# Reading a nanobody's interface with ribonuclease VapC

Our target is VapC, a bacterial ribonuclease. The site combines a helix and loops near the end of its chain with a small patch near the beginning.

Target sequence: MVFVDTSAFLARYLRNDQFHGAALTIWRGLERSEARLYTSNFVLDETLTLLGRRANYAFAAERGAAIYASQALRILRPDEADERVALELFAKYADQRVSFTDAVSFALMRRHRLERAFSFDRHFAHAGFAVVDN

Starting nanobody: QVQLQESGGGLVQPGGSLRLSCAASGFTSIIGFLSWVRQAPGEGREWVSSIWIGDGSTYYADSVKGRFTIARDNVKNTLYLLMDSLKSDDTAVYYCAKSRRFPETTDAIDYWGQGTQVTVSS

Computed backbone of the complex, before any changes:
């Protein structure tokens, strides 16, 4: 079971991303192993907005439709209690410049007992999750 | 196979300086932490410092802040620990380590080196 972060989506879909090659390798490995994949609506909000700005909004809309149609990816949605936990985590990691989206991801991962993250950013590993490598 | 080999330990006087090296091989990962962990005689292992492979962000235990510097040579794939203002309680075996999580506890460490002895004695 792996939680997929914004950087993993961006690296996959943007050919000029510095992690593009590594992302394709990891995505293929997760597909071959039929790994259970999770993300959040907060991650998708951030992802689609950044895809629109860095590529274009038609491309972002097309990718969003494909992501929401995917049966391999489960989209987690925080409840109010998750958001309160996320605010506590956001304050805890303020000096590390952890985004609120990351804080929501941490809260959801803890509640759903997800220990592994697909992310190129240090924040998930620093928060105690095991980053997917290969 | 990930392999980590430390060197540069030795005997040094209080206030002195020492540079540890860790030759790393057997991985091409662009993510994760490289770390130094130490173990004093009769004590548990204590995290000293970490560097994130990706962006080079560094972290230090309070006991070593301002005295120790972690650095990495990406070309040689070598991790360094520059130790200044050494004290007798810095005496320990120093291990190079690699992990996919921040090594808040040493249970999080995936790979360990062999260790190199540092002795601070007058």

All structures and binding effects here are model predictions, so experiments might show something different. Numbering runs sequentially along each chain, following no antibody scheme. Every swap is made in the current lead, initially the starting nanobody.

## CDR2 and CDR3 along the target's helix and loops

Our first candidate combines W52Y and R100S. Trp52 rests against target Asp121, Arg122, Ala125 and Val131, while Arg100 lies on target Ala130 and Asp133 and pairs backbones with Val131. True or false: these swaps weaken binding?

True, predicted binding is far weaker, and no reliable pose emerges. Both side chains shrink, so lost packing is a plausible cause.

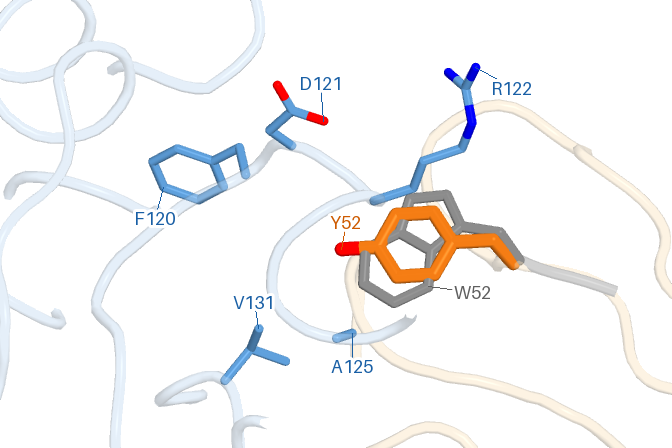
W52Y beside target Asp121, Arg122, Ala125 and Val131, with the old side chain gray, the new one orange and target residues blue. Dashes in these pictures mark polar contacts in a single prediction; only those that persist from model to model count as bonds in the text.

Asp55 forms a salt bridge with target Arg122. Arg101 forms another with target Glu115, hydrogen-bonds to the Gly128 backbone and touches Ala130. After D55Q and R101V, does the nanobody bind more or less avidly?

Much less avidly, the prediction suggests. The nanobody cannot be placed with confidence, perhaps because two charge pairs disappear together.

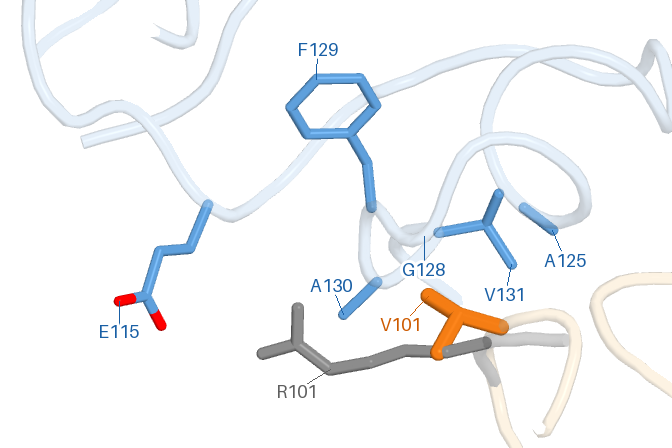
R101V laid onto the earlier pose, near target Glu115, Gly128 and Ala130.

Now D55W and R101H put rings in place of those same partners of target Arg122 and Glu115. Is that favourable or unfavourable for binding?

Strongly unfavourable in the model, again without a dependable pose. Tryptophan has no charge, and histidine is short and mostly neutral, so probably neither replaces a salt bridge.

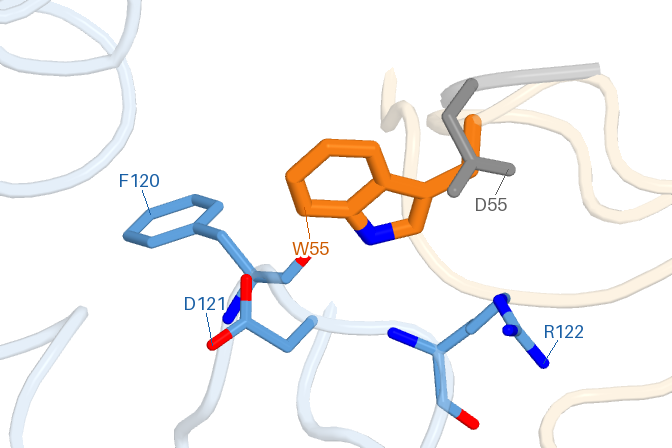
D55W laid onto the earlier pose, near target Phe120, Asp121 and Arg122.

Tyr59 and Phe102 both lean on target His126. Tyr59 also hydrogen-bonds to target Arg122, and Phe102 pairs backbones with target Ala125. Which word fits binding after Y59T and F102L: stronger or weaker?

Far weaker, by prediction, with no convincing arrangement. Removing both aromatic neighbours of target His126 may be responsible.

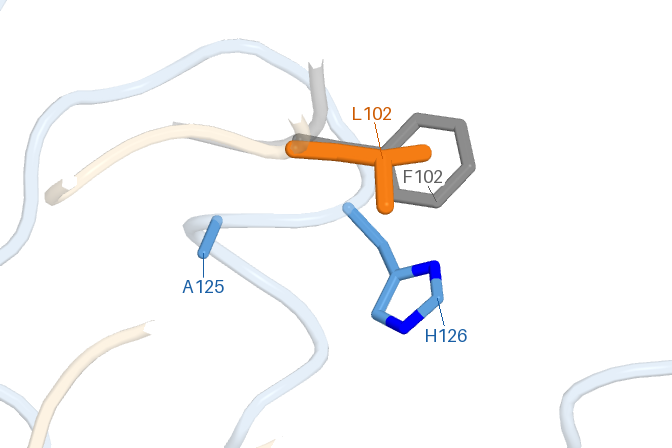
F102L beside target Ala125 and His126.

## CDR1 and the aromatic contacts

Ile30 touches target Phe19, and Ile31 sits against target Phe120, Val131 and Asp133. True or false: I30V with I31M makes a weaker binder?

False: it is predicted to be stronger, and becomes the current lead. Val30 keeps target Phe19 and adds Phe120, while Met31 retains its predecessor's partners. The pair may fit this largely hydrophobic patch better, though we cannot credit either swap alone.

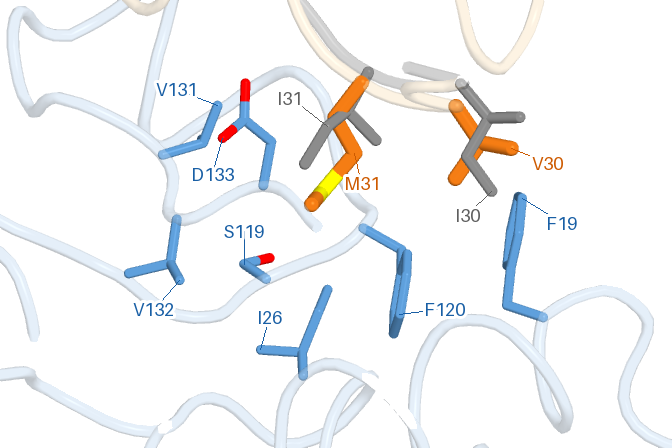
I30V and I31M among target Phe19, Phe120, Val131 and Asp133.

Ser29 only grazes target Asp133 and Asn134, while Phe102 holds target Ala125 and His126. After S29R and F102H, is binding more or less avid?

Much less avid, according to the model. Arg29 gains a salt bridge to target Asp133, and His102 keeps the old contacts. However, Val30 loses target Phe19 and Phe120, and Met31 trades target Val131 for Phe19. Disturbed CDR1 packing, or a more polar ring at 102, may outweigh the new bridge.

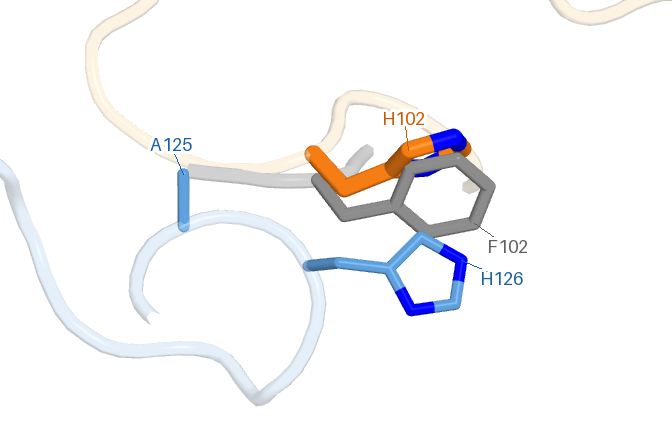
F102H beside target Ala125 and His126.

Trp52 and Tyr59 both meet the target helix carrying Arg122, Ala125 and His126. Would you call W52S with Y59T favourable or unfavourable?

Very unfavourable for predicted binding, and no trustworthy pose results. Small hydroxyl side chains presumably cannot cover the surface the rings did.

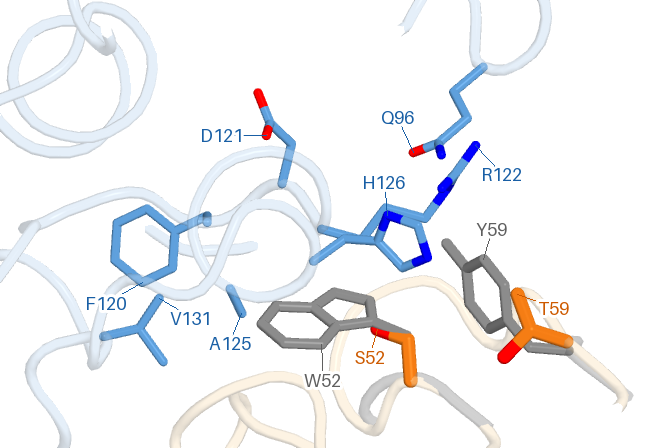
W52S and Y59T near target Asp121, Arg122, Ala125, His126 and Val131.

## Around the target's tail and Arg122

Met31 contacts target Phe120, Val131 and Asp133. Arg100 touches target Ala130 and pairs backbones with Val131. Is binding stronger or weaker with M31T and R100Y?

Stronger, as computed, so both swaps join the current lead. Thr31 stays against target Phe120 and Val131 and hydrogen-bonds to the Val132 backbone. Tyr100 keeps arginine's contacts and adds target Asp133. That aspartate also gains a hydrogen bond from binder Ser29 and a salt bridge from binder Lys98, while Val30 reaches target Ala22. The benefit may come from this whole network.

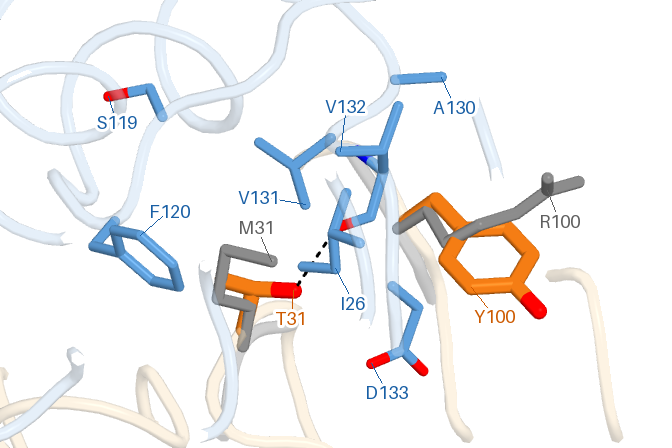
M31T and R100Y beside target Phe120, Ala130, Val131, Val132 and Asp133.

Ser57 hydrogen-bonds to target Arg122, and Tyr100 lies along target Ala130, Val131 and Asp133. True or false: S57V with Y100R weakens binding?

False; predicted binding barely shifts, and the current lead stays. Val57 replaces the hydrogen bond with packing, Arg100 gives up target Asp133, and Val30 leaves target Ala22. Unless the swaps offset each other, tyrosine at 100 seems dispensable.

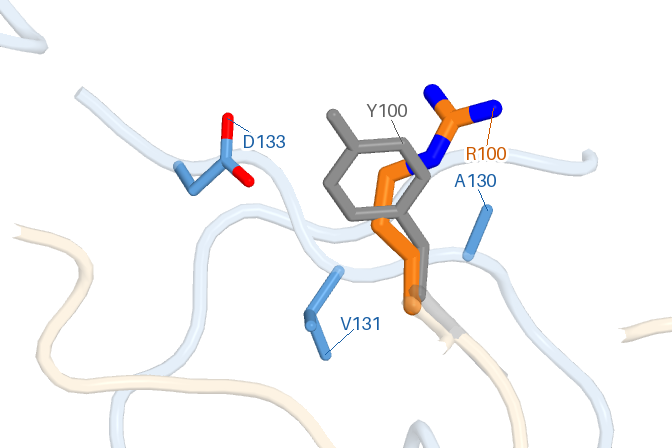
Y100R beside target Ala130, Val131 and Asp133.

Ser29 now hydrogen-bonds to target Asp133, whereas Asp55 only brushes target Arg122. After S29M and D55L, does the candidate bind more or less avidly?

Less avidly, it seems from the model. Met29 finds no lasting contact, and Leu55 merely skims target Gln18 and Phe19. The lost hydrogen bond is a likely cost, though removing a negative charge near target Arg122 may matter too.

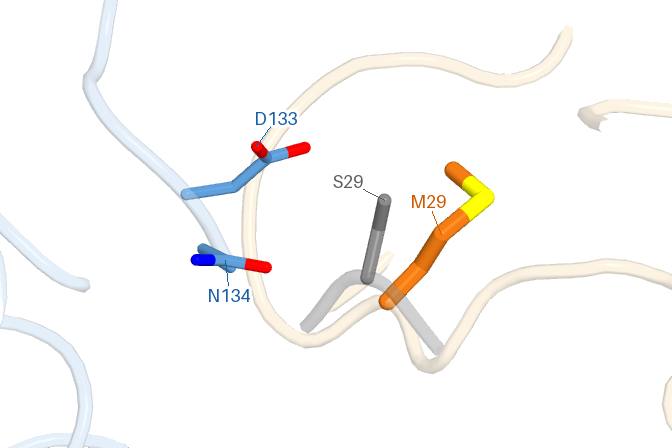
S29M near target Asp133 and Asn134.

## The helix face around target Ala125

Trp52 spans target Asp121, Arg122, Ala125 and Val131, and Ser57 bonds to that same arginine. Are W52Y and S57P together favourable or unfavourable?

Highly unfavourable, the model predicts. Both new residues rest only against target Arg122. Tyrosine apparently lacks tryptophan's breadth, while proline removes a hydroxyl and may strain the loop.

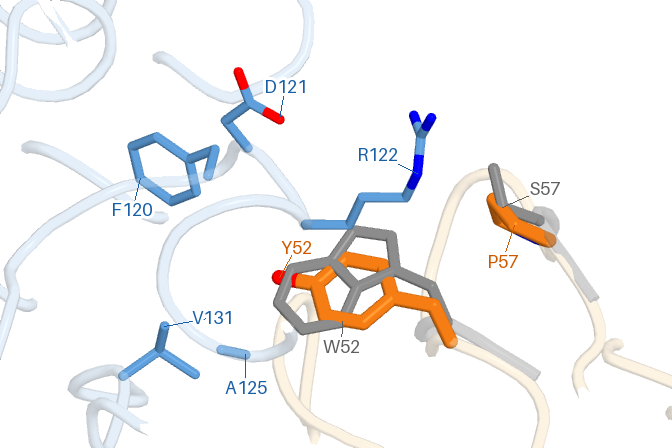
W52Y and S57P near target Asp121, Arg122, Ala125 and Val131.

Phe33 touches target Ala125, while Phe102 bonds to that alanine's backbone and leans on target His126. Pick the word for binding after F33L and F102V: stronger or weaker?

Much weaker, by prediction. Leu33 scarcely reaches target Ala125, and Val30 loses target Ala22. Yet Val102 keeps its backbone bond and touches both helix residues, and Arg101 adds target Phe129. Aromatic bulk may provide a fit that smaller side chains cannot.

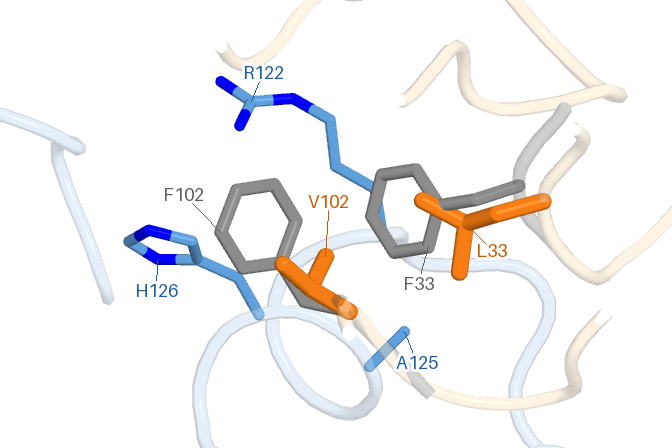
F33L and F102V beside target Arg122, Ala125 and His126.

Tyr100 covers target Ala130 and Asp133, and Phe102 covers target His126. True or false: Y100S with F102L makes a weaker binder?

True, modelled binding weakens. Both backbone bonds survive and Leu102 still meets target His126, but Ser100 misses target Asp133 and Val30 slips off target Ala22. Backbone pairing appears to need support from substantial side chains.

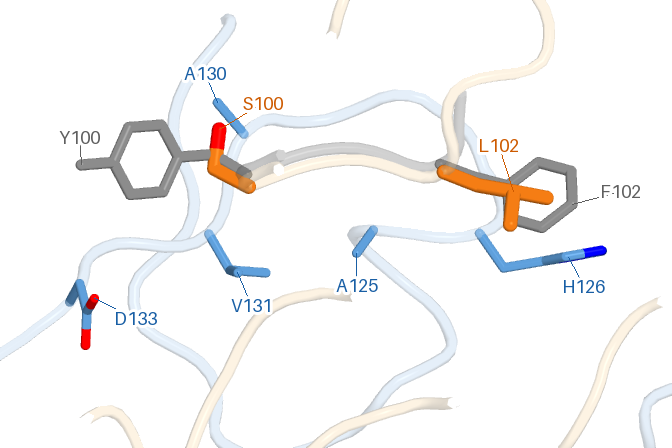
Y100S and F102L near target Ala125, His126, Ala130, Val131 and Asp133.

Recall that Trp52 lies across the target helix and Arg101 bridges to target Glu115. After W52K and R101W, is binding more or less avid?

Far less avid in the prediction, with no credible pose. Lysine would bring positive charge near target Arg122, and tryptophan cannot form the salt bridge; either could hurt.

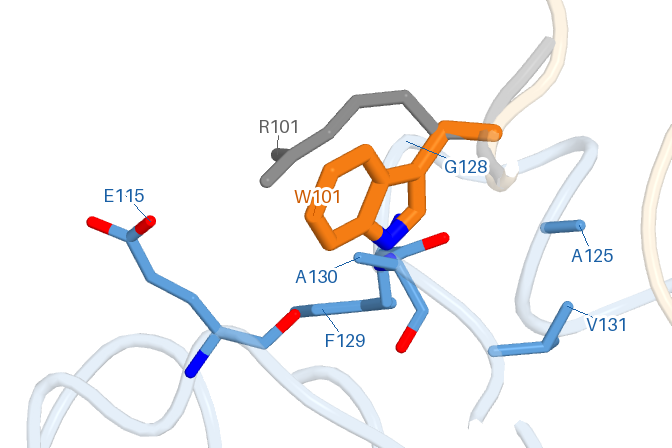
R101W laid onto the earlier pose, near target Glu115, Gly128 and Ala130.

Phe33 and Trp52 share target Ala125, with the tryptophan also reaching Asp121, Arg122 and Val131. Is F33Y with W52Q favourable or unfavourable?

Sharply unfavourable, as computed. The nanobody adopts a different pose in which neither new residue holds a consistent contact. Added polarity may suit the small nonpolar patch at target Ala125 poorly.

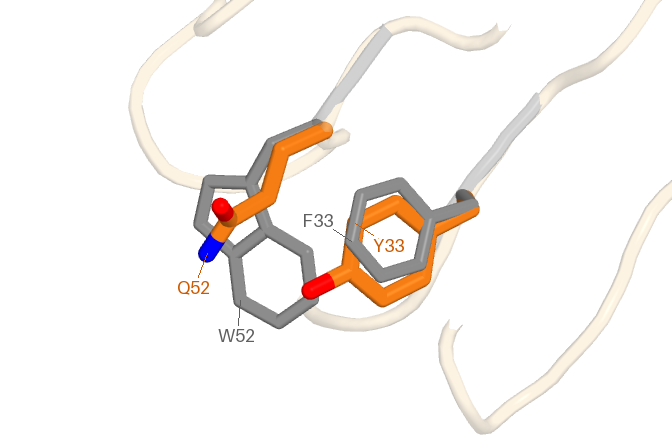
W52Q and F33Y, with the earlier binder laid onto the candidate's pose.

## The rim near target Phe19

Val30 nestles against target Phe19, Ala22 and Phe120, while Asp55 lightly touches target Arg122. Do V30T and D55K make binding stronger or weaker?

Weaker, the model says. Thr30 keeps target Phe19 and Ala22 but loses Phe120, and Lys55 only grazes target Gln18. A hydroxyl in a hydrophobic patch could explain this, as could the charge reversal near target Arg122.

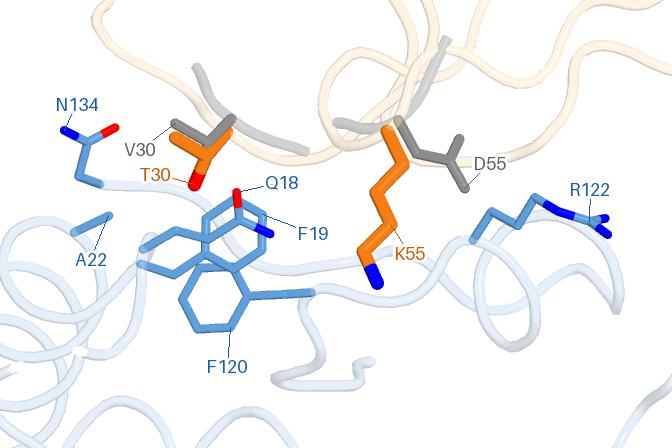
V30T and D55K near target Gln18, Phe19, Ala22, Phe120 and Arg122.

## The whole interface

The best design comes from the eighth candidate and differs from the start by I30V, I31T and R100Y. It is predicted to bind better than the start, with moderate confidence in its interface.

Final sequence: QVQLQESGGGLVQPGGSLRLSCAASGFTSVTGFLSWVRQAPGEGREWVSSIWIGDGSTYYADSVKGRFTIARDNVKNTLYLLMDSLKSDDTAVYYCAKSYRFPETTDAIDYWGQGTQVTVSS

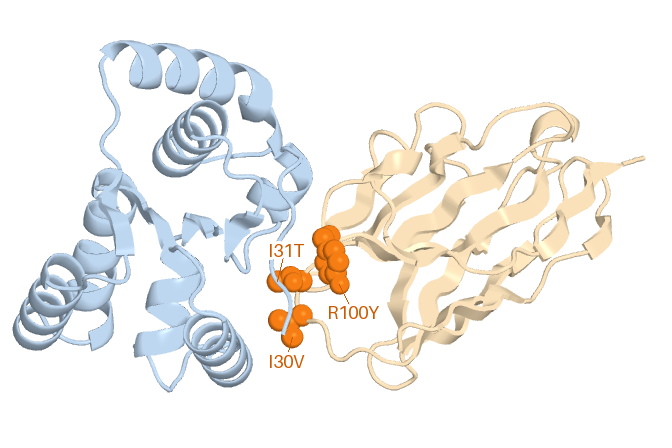
The final complex, with the target pale blue, the binder pale orange and side chains that differ from the start as orange spheres.

So what does VapC want from a binder? The predictions favour aromatic side chains against its helix: a broad Trp52, with Phe33, Tyr59 and Phe102 around target Ala125 and His126. They favour Arg101 opposite target Glu115, and backbone bonds from binder positions 100 and 102 to target Val131 and Ala125. In CDR1, they prefer a compact hydrophobic Val30, flanked by Ser29 and Thr31 hydrogen-bonding to the target's tail, where binder Lys98 pairs with Asp133. Binder positions 57 and 100 show some latitude, accepting valine and arginine together.

The predictions argue against shrinking the helix-facing rings or making them more polar, removing the charge of Arg101, and disturbing CDR1's packing or hydrogen bonds. Because every candidate carries two swaps, each preference at a single position remains an inference.